The target is the CST complex subunit STN1 from Pteridaceae, and the binder is a 63-residue minibinder.

Target sequence: MAGTGKTEQDEEDYHVHLLSVNFHSLQVVSRPSVPSSSSSCKWALQRTRDRRTSLMVVKRLEVMGLAVAVDRKEKYLRFLLDDGSGACIPCILWLNLLSLTPRLNQSHLHCAVTTQVQAELSVEEASKVRLGSLIRVQGRPSSFNGNLQVTVSSLQVESDPNAELLHWLDCMRLALRNYGLVAVQH

Starting binder, the first reference: MKSRYEKIIEEAIQEGLEEIKKSKEKGPGFLQDEEARERLREFLRERYLEALKLAKEELEEEQ

The predicted pose of the binder on its target:
């Protein structure tokens, strides 16, 4: 039977806070219906508290770490985050989100304006990203050439170095008390 | 009954929270200097990775 042990709360509003060791344990799961598109995958983590095939679906996540590689191009910003717990987290922010003209033709004007403001704020914050920056990233897990990465929805360059320790404590507490995680390395 | 890995994580979290509490008593903010932050991060890393390893071993033993 395909894994369907996700909760309503995990699908609705919450970002799952992950250290890189847990991020890299994400796995693709099958749906009961027959999907024809390979670009629309669900990603999940295996829970240890339930001790079975219970899975937590991860639609939105939050990760944090030091930028140890930064590749800036006209259309995208790529970077690697290192939080010290596992392999680095590849992240991509698409900078061409400012091409909103086709959406304006299909969207209500208020919604289109809100989206444009959010994109401009993300690009402005992305301009602060440098090697050694402490970056908080919200986004979704995605695949590029079979490799797990984060497609960035928003990011913040943190000025308080204590944010790193608070992220660690938050991730550990949530993994223990809320997520029930077993992270399988690789 | 808590597993060994749950106890390791709970103890690490408790110790991390105690360090934050001590920092608040010394003044605003959580930790005051880079060396203290690095020591706490390394402590948390060691305990968390050990707990994850034990959790993986327990899962494999149950099959």
């Amino acid at each position: 039977m395909a894994g369907t042990g996700k909760t309503e709360q995990d699908e609705e509003d919450y970002h799952v806070h992950l250290l890189s060791v847990n991020f890299h344990s994400l796995q693709v799961v099958s749906r009961p219906s027959v999907p024809s598109s390979s670009s629309s995958c669900k990603w999940a983590l295996q829970r240890t508290r339930d001790r079975r095939t219970s899975l937590m679906v991860v639609k939105r996540l939050e990760v944090m770490g030091l930028a140890v590689a930064v590749d800036r191009k006209e259309k995208y910003l790529r970077f690697l985050l290192d939080d010290g717990s596992g392999a680095c987290i590849p992240c991509i922010l698409w900078l061409n989100l400012l091409s909103l003209t086709p959406r304006l033709n299909q969207s209500h004007l208020h919604c289109a304006v809100t989206t444009q403001v959010q994109a401009e704020l993300s690009v402005e914050e992305a301009s602060k990203v440098r090697l050694g920056s402490l970056i908080r990233v919200q986004g979704r897990p995605s695949s590029f050439n079979g490799n797990l990465q984060v497609t960035v929805s928003s990011l913040q360059v943190e000025s308080d170095p204590n944010a790193e320790l608070l992220h660690w404590l938050d991730c550990m507490r949530l993994a223990l008390r809320n997520y029930g995680l077993v992270a399988v390395q690789h | 009954m808590k597993s060994r890995y749950e106890k390791i994580i709970e103890e690490a979290i408790q110790e991390g929270l105690e360090e934050i509490k001590k920092s608040k008593e010394k003044g605003p903010g959580f930790l005051q200097d880079e060396e203290a932050r690095e020591r706490l991060r390394e402590f948390l890393r060691e305990r968390y990775l050990e707990a994850l390893k034990l959790a993986k071993e327990e899962l494999e033993e149950e099959q």

Every structure and every binding result discussed here is computed by a model; none has been measured in a laboratory.

## Mutant 1: positions 2, 23 and 41

Problem: Three substitutions enter the starting binder together: Lys2→Met in the leading loop, Ser23→Ala in helix 1 and Arg41→Lys in helix 2. What happens to the predicted ranking when one positive side chain replaces another at position 41?

Solution: The mutant ranks higher and becomes the new reference. Binder positions 2 and 23 have no steady target contact before or after. Arg41 rests on the target's Trp168; Lys41 keeps that contact, adds Glu164 and Leu165, and forms a salt bridge with Glu164. That charge pairing may help, but the three substitutions are not separated.

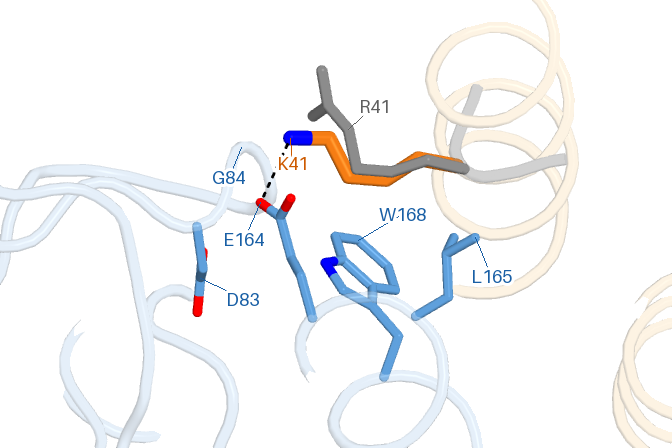
Binder substitution Arg41→Lys, with the old side chain in gray, the new one in orange, and target residues Asp83, Gly84, Glu164, Leu165 and Trp168 in blue. Each close-up shows one of several predicted models, with close polar atoms joined by dashes; a bond that most other predictions lack is treated as absent in the text.

## Mutant 2: positions 10, 31 and 44

Problem: Glu10→Tyr in helix 1, Leu31→Thr in the loop between the helices and Leu44→Ile in helix 2 are made together. Does the interface accommodate all three?

Solution: It ranks far lower, so the reference stays. Glu10 had packed against the target's Leu176 and paired with Arg177; Tyr10 keeps neither contact. Thr31 loses the backbone hydrogen bond to Asn162. Ile44 gains Leu165 but gives up Trp168. The whole pose shifts, so the loss cannot be pinned on one substitution, though losing the charge pair with Arg177 plausibly contributes.

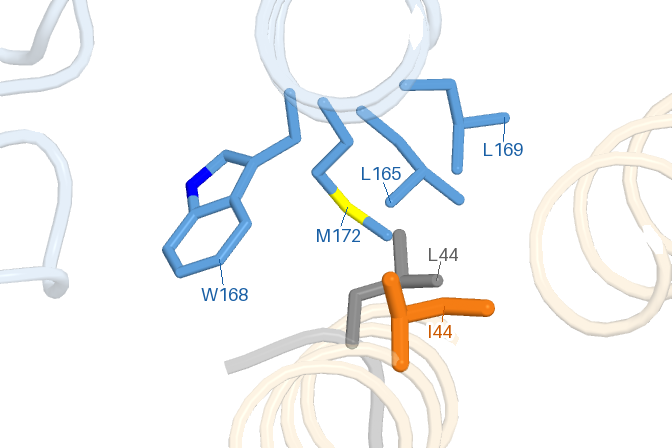
Binder substitution Leu44→Ile beside target residues Leu165, Trp168, Leu169 and Met172.

## Mutant 3: position 62

Problem: Glu62→Gln, near the end of helix 2, removes a negative charge while keeping a similar size. How much does that charge matter here?

Solution: The mutant ranks about level with the reference, which is kept. Glu62 only grazes the target's Gln185, and Gln62 only grazes Val184 and His186. Elsewhere, the binder's Tyr5 loses its contact with Val184. With so little contact on either side of the change, a small effect is unsurprising.

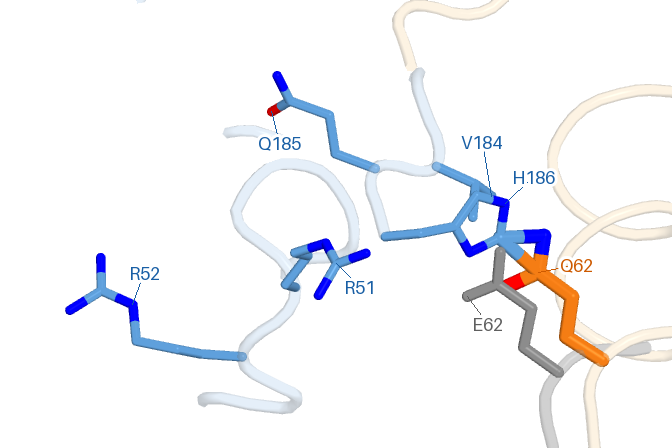
Binder substitution Glu62→Gln near target residues Arg51, Arg52, Val184, Gln185 and His186.

## Mutant 4: position 6

Problem: Glu6→Gln makes the same kind of exchange in helix 1. Is the negative charge needed at this position?

Solution: Apparently not: the ranking is about the same, and the reference remains. Both Glu6 and Gln6 pack against the target's Leu176 and Ala183. The binder's Tyr48 loses its contact with Asn22, without a clear cost. Since both neighbors of position 6 are nonpolar, the charge probably has little to pair with in this pose.

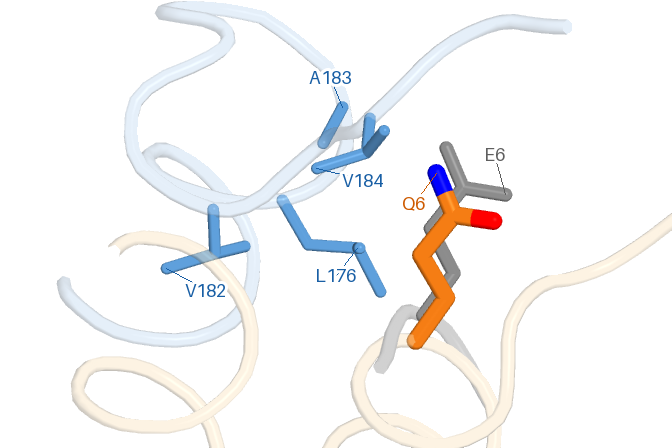
Binder substitution Glu6→Gln beside target residues Leu176, Val182, Ala183 and Val184.

## Mutant 5: positions 5, 13 and 52

Problem: Tyr5→Met and Ile13→Val fall in helix 1, and Leu52→Phe in helix 2. All three new side chains are nonpolar. Is that enough to preserve the fit?

Solution: No, this mutant ranks lower and is not carried forward. Tyr5 had packed against the target's Val184, whereas Met5 only brushes Val182. Val13 keeps Met172 but loses Arg173. Phe52 keeps Val21 but loses Val182. Each position gives up some contact, perhaps because size matters as well as polarity; their separate shares are unknown.

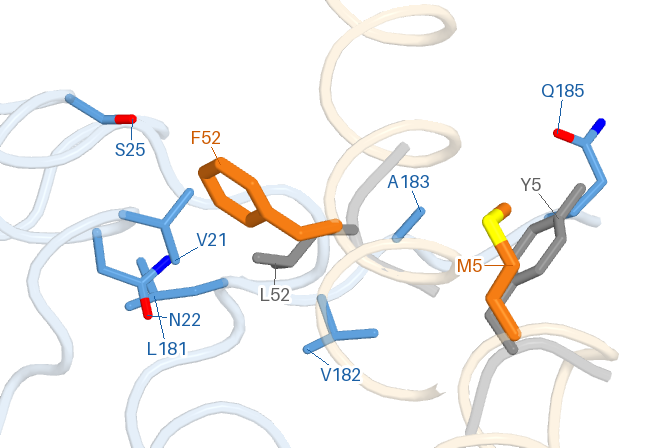
Binder substitutions Tyr5→Met and Leu52→Phe around target residues Val21, Asn22, Ser25, Leu181, Val182, Ala183 and Gln185.

## Mutant 6: positions 5 and 16

Problem: In helix 1, Tyr5→Val removes an aromatic ring while Gly16→Tyr adds one. Can one compensate for the other?

Solution: The pair ranks far lower, leaving the reference unchanged. Val5 exchanges the target's Val184 for Val182 and Ala183. Tyr16 packs against Leu165 and Leu169, where Gly16 only grazed Leu169. Meanwhile the binder's Ile13 loses Met172. The local contacts look adequate and do not account for so large a drop; a bulky ring in place of glycine may disturb its surroundings.

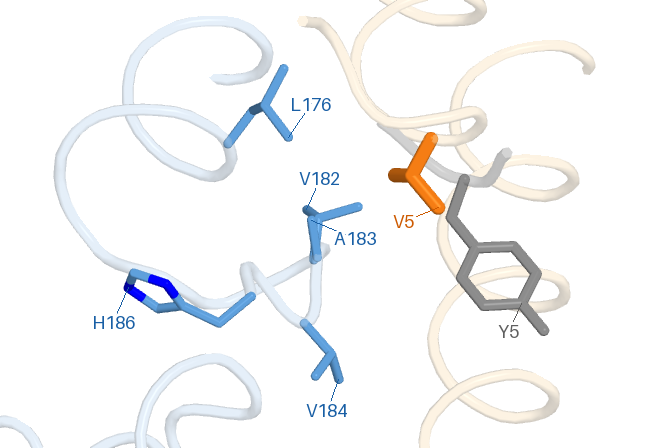
Binder substitution Tyr5→Val near target residues Leu176, Val182, Ala183, Val184 and His186.

## Mutant 7: positions 17, 20 and 52

Problem: Three nonpolar residues become polar or charged: Leu17→Ser and Ile20→Thr in helix 1, and Leu52→Arg in helix 2. What does the interface make of them?

Solution: The mutant ranks lower, and the reference holds. Positions 17 and 20 touch the target only lightly both before and after. The clearer change is at 52: Leu52 packs against the target's Val21 and Val182, while Arg52 spreads light touches over Val21, Asn22, Ser25, Leu181 and Val182. A charged side chain probably suits those valines poorly, though the trio was tested only together.

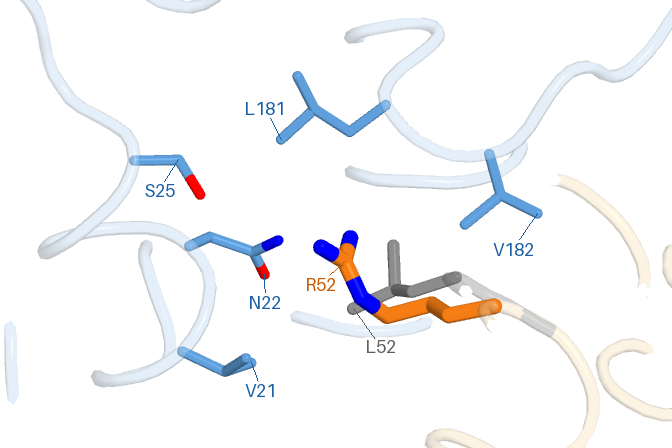
Binder substitution Leu52→Arg among target residues Val21, Asn22, Ser25, Leu181 and Val182.

## Mutant 8: position 45

Problem: Arg45→Phe, in helix 2, trades a positive, hydrogen-bonding side chain for an aromatic one. Which chemistry does the target prefer here?

Solution: The phenylalanine mutant ranks far lower, so Arg45 stays in the reference. Arg45's side chain hydrogen-bonds to the backbone of the target's Gly84 and packs against Trp168. Phe45 still packs against Trp168, and gains Ser85, but cannot make that hydrogen bond. Its loss is a likely reason, although the pose also shifts and Tyr5, Tyr48 and Leu49 of the binder each lose a contact.

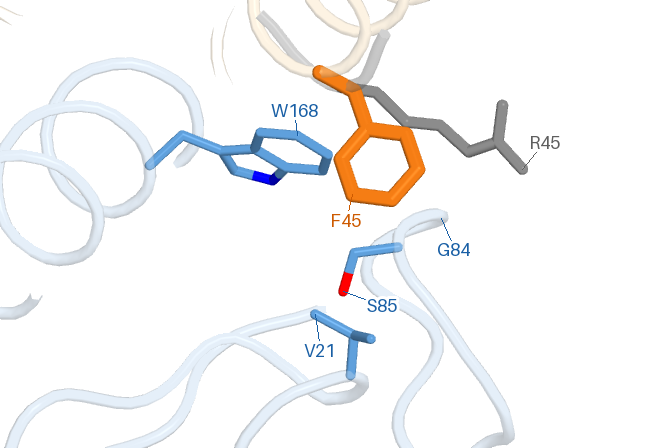
Binder substitution Arg45→Phe near target residues Val21, Gly84, Ser85 and Trp168.

## Mutant 9: position 31

Problem: Leu31→Phe puts a larger, aromatic side chain in the loop between the helices. Is there a use for it?

Solution: This one ranks higher and becomes the new reference. The backbone hydrogen bond from position 31 to the target's Asn162 is present before and after, but Phe31 also packs against Leu165. The added nonpolar contact is a reasonable explanation. It outweighs the loss of two Tyr48 contacts, with the target's Asn22 and Ala175.

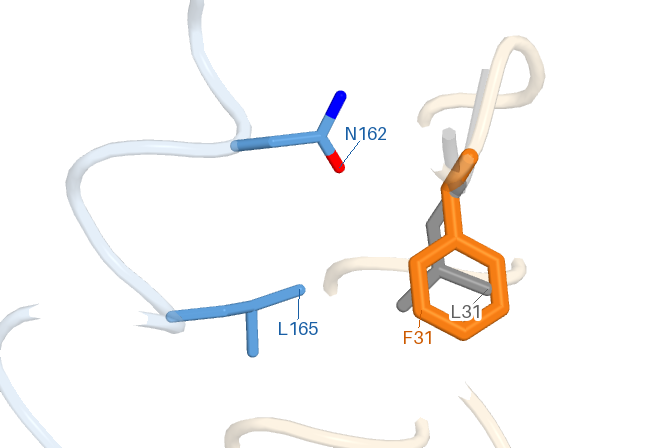
Binder substitution Leu31→Phe beside target residues Asn162 and Leu165.

## Mutant 10: positions 31 and 41

Problem: Phe31→Leu and Lys41→Arg together restore the starting residues at two positions. Does the reference depend on them?

Solution: The mutant ranks far lower, and both Phe31 and Lys41 are retained. Leu31 packs on the target's Asn162 but loses the backbone hydrogen bond and Leu165. Arg41 keeps Trp168 and the salt bridge with Glu164, yet loses Lys41's hydrogen bond to the backbone of Asp83. Less nonpolar contact at 31 probably hurts; the contribution from 41 is not isolated.

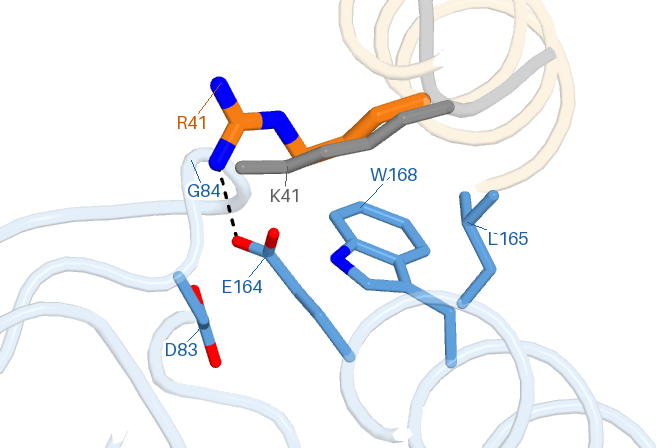
Binder substitution Lys41→Arg near target residues Asp83, Gly84, Glu164, Leu165 and Trp168.

## Mutant 11: position 30

Problem: Phe30→Trp exchanges one aromatic side chain for a larger one in the same loop. Does the extra size count?

Solution: The two rank about level, and the reference keeps Phe30. Both residues pack against the target's Asn162 and Leu166. Trp30 adds a backbone hydrogen bond to Asn162, and a salt bridge appears between the binder's Glu62 and the target's Arg51, yet neither brings a visible gain. Shared aromatic character may be why the position tolerates the exchange.

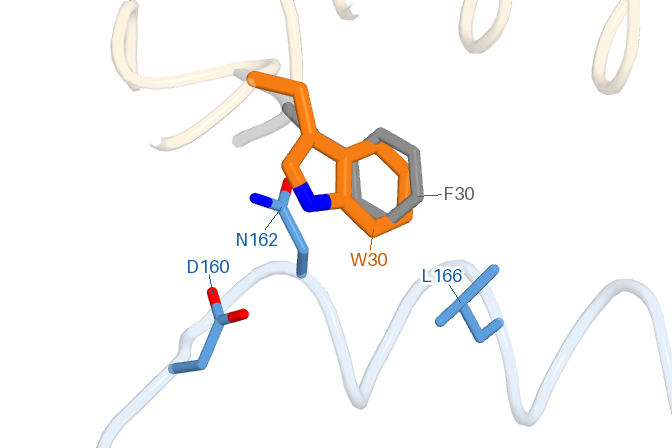
Binder substitution Phe30→Trp beside target residues Asp160, Asn162 and Leu166.

## Mutant 12: positions 10 and 44

Problem: Glu10→Lys reverses a charge in helix 1, while Leu44→Val shortens a nonpolar side chain in helix 2. How does the pair fare?

Solution: It ranks far lower and is set aside. Lys10 still packs against the target's Leu176, but the salt bridge with Arg177 is gone, and two positive charges now sit in the same area. Val44 gains Leu165 while losing Trp168. Like charges are a plausible cause, but the smaller residue at 44 may matter equally.

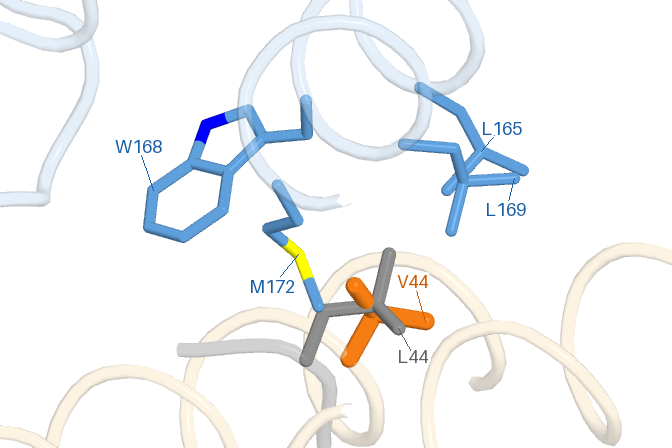
Binder substitution Leu44→Val, made alongside Glu10→Lys, near target residues Leu165, Trp168, Leu169 and Met172.

## Mutant 13: positions 6, 44 and 51

Problem: Glu6→Arg in helix 1 joins Leu44→Val and Ala51→Gln in helix 2. What becomes of the complex when Glu10 is left alone?

Solution: The ranking is again far lower, and the reference survives. The model settles on no trustworthy arrangement for this mutant, so its new contacts cannot be read. In the reference, Glu6 packs on the target's Leu176, Leu44 packs on Trp168, Leu169 and Met172, and Ala51 has no steady contact. Those facts do not identify the responsible substitution.

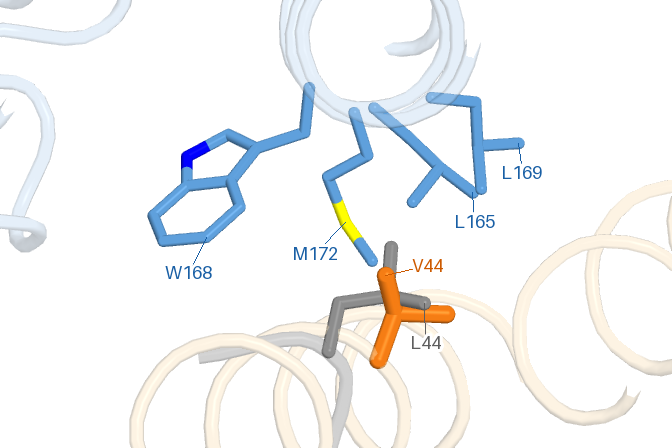
Binder substitution Leu44→Val, made alongside Glu6→Arg and Ala51→Gln, with target residues Leu165, Trp168, Leu169 and Met172.

## Mutant 14: position 20

Problem: Ile20→Val removes a little bulk from helix 1 and changes nothing else. Is the smaller side chain equivalent?

Solution: It ranks lower, so Ile20 is kept. Ile20 lightly touches the target's Leu166 and Leu169; Val20 reaches only Leu169. The smaller nonpolar side chain probably leaves less contact, though both versions touch the target only lightly.

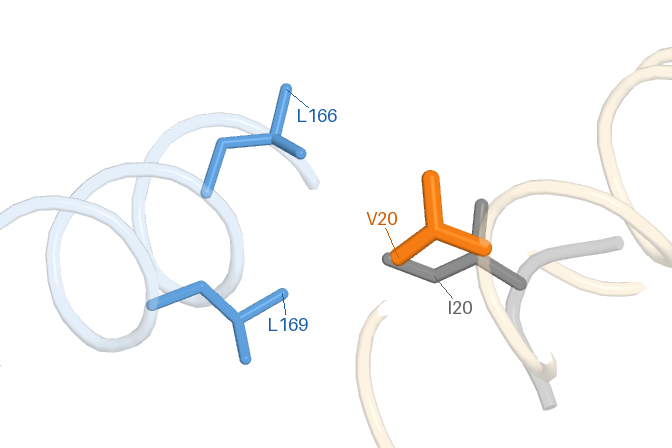
Binder substitution Ile20→Val beside target residues Leu166 and Leu169.

## Mutant 15: positions 38 and 56

Problem: Glu38→Leu and Lys56→Gln each remove a charge from helix 2. Does the interface miss them?

Solution: The mutant ranks higher and becomes the reference. Glu38 sits close to the target's Glu164, a pairing of like charges; Leu38 has no steady contact but ends that clash. Gln56 lightly touches Val182, Ala183 and Val184, where Lys56 grazed Gln185. The binder's Glu62 also gains a salt bridge with Arg51. Relief of repulsion at 38 is a likely factor, not a proven one.

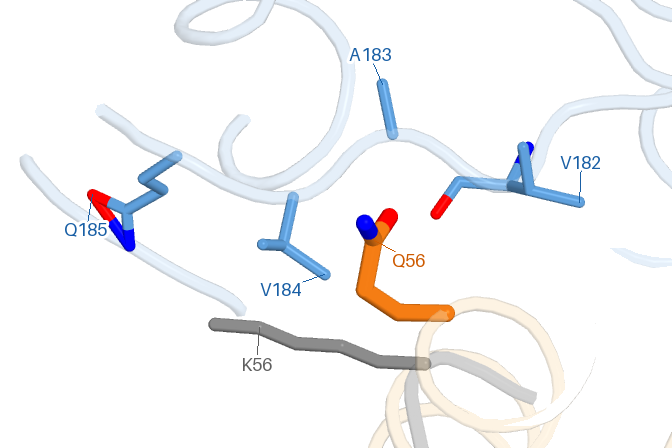
Binder substitution Lys56→Gln near target residues Val182, Ala183, Val184 and Gln185.

## Mutant 16: positions 31 and 56

Problem: Phe31→Leu and Gln56→Lys return two positions to their starting residues. Are both dispensable?

Solution: Together they rank far lower, and the reference is unchanged. Leu31 only grazes the target's Asn162 and Leu165, losing Phe31's backbone hydrogen bond and firmer packing. Lys56 has no steady contact. The smaller side chain at 31 probably contributes, while the role of 56 remains unresolved.

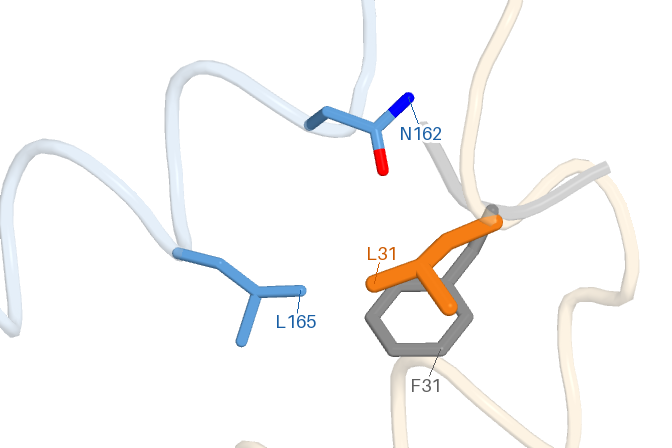
Binder substitution Phe31→Leu beside target residues Asn162 and Leu165.

## Mutant 17: positions 13 and 30

Problem: Ile13→Glu brings a negative charge to helix 1, and Phe30→Thr removes an aromatic ring from the loop. Can a new charge pair carry the interface?

Solution: The mutant ranks far lower; the reference stays. Glu13 does form a salt bridge with the target's Arg173, but Ile13's contact with Met172 disappears. Thr30 merely grazes Asp160, Pro161 and Asn162, and Phe31 loses its backbone hydrogen bond to Asn162. The lost nonpolar contact probably outweighs the new pairing, with the two substitutions' shares unknown.

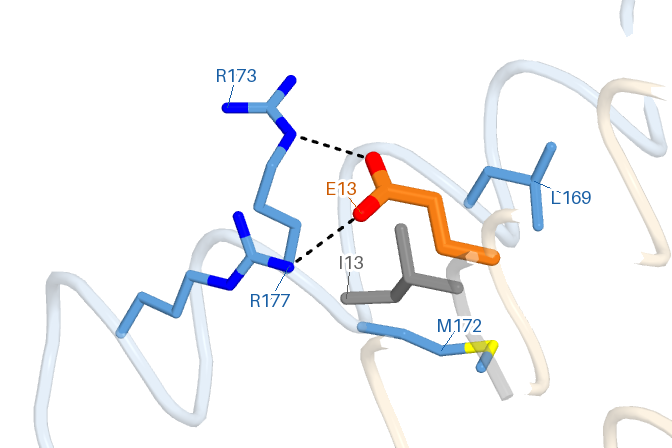
Binder substitution Ile13→Glu near target residues Leu169, Met172, Arg173 and Arg177.

## Mutant 18: position 59

Problem: Leu59→Thr makes a nonpolar residue polar, late in helix 2. Does the target notice?

Solution: Hardly: the ranking is about the same, and Leu59 remains. Leu59 only brushes the target's Gln46, Thr48 and Thr53; Thr59 brushes Thr48 and Ala183. A salt bridge also appears between the binder's Glu6 and the target's Arg49, without a visible benefit. Light contact in both versions fits the small effect.

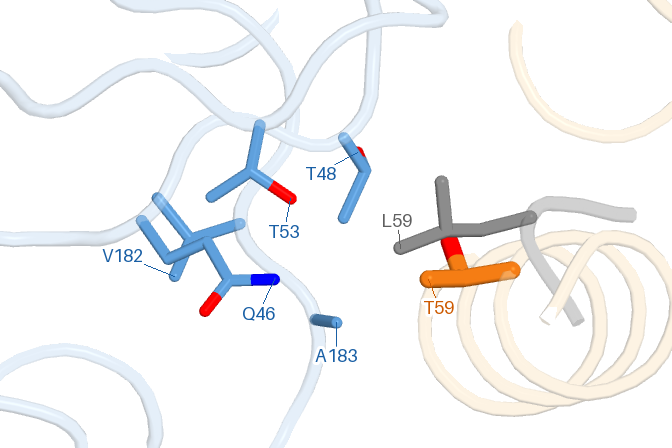
Binder substitution Leu59→Thr near target residues Gln46, Thr48, Thr53, Val182 and Ala183.

## What this target wants from a binder

The overall best is the reference set by mutant 15, which ranks far higher than the starting binder. It carries Lys2→Met, Ser23→Ala, Leu31→Phe, Glu38→Leu, Arg41→Lys and Lys56→Gln.

Final binder: MMSRYEKIIEEAIQEGLEEIKKAKEKGPGFFQDEEARLRLKEFLRERYLEALKLAQEELEEEQ

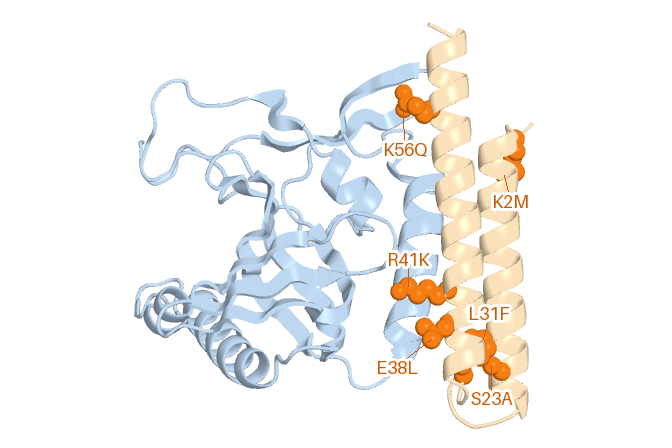
The whole final complex, with the target in pale blue, the binder in pale orange and the side chains that differ from the start as orange spheres.

The predictions speak most clearly where a substitution was tested alone. They favor Phe at binder position 31, against the target's Leu165; Arg at 45, bonded to Gly84's backbone and packed on Trp168; and Ile rather than Val at 20.

Other preferences come from combined substitutions and deserve more caution. Leu44, facing Trp168, Leu169 and Met172, looks better than Ile or Val. Nonpolar residues seem to suit 13 and 52, with Ile and Leu the best tried. Glu10 appears useful opposite Arg177, and Lys41 opposite Glu164. Tyr5 and Gly16 are also best left alone.

Position 30 accepts Phe or Trp, while Gln at 6 or 62 and Thr at 59 change little. What the predictions advise against is a negative charge beside Glu164, a positive one beside Arg177, and trading nonpolar contact around Met172 for a lone salt bridge.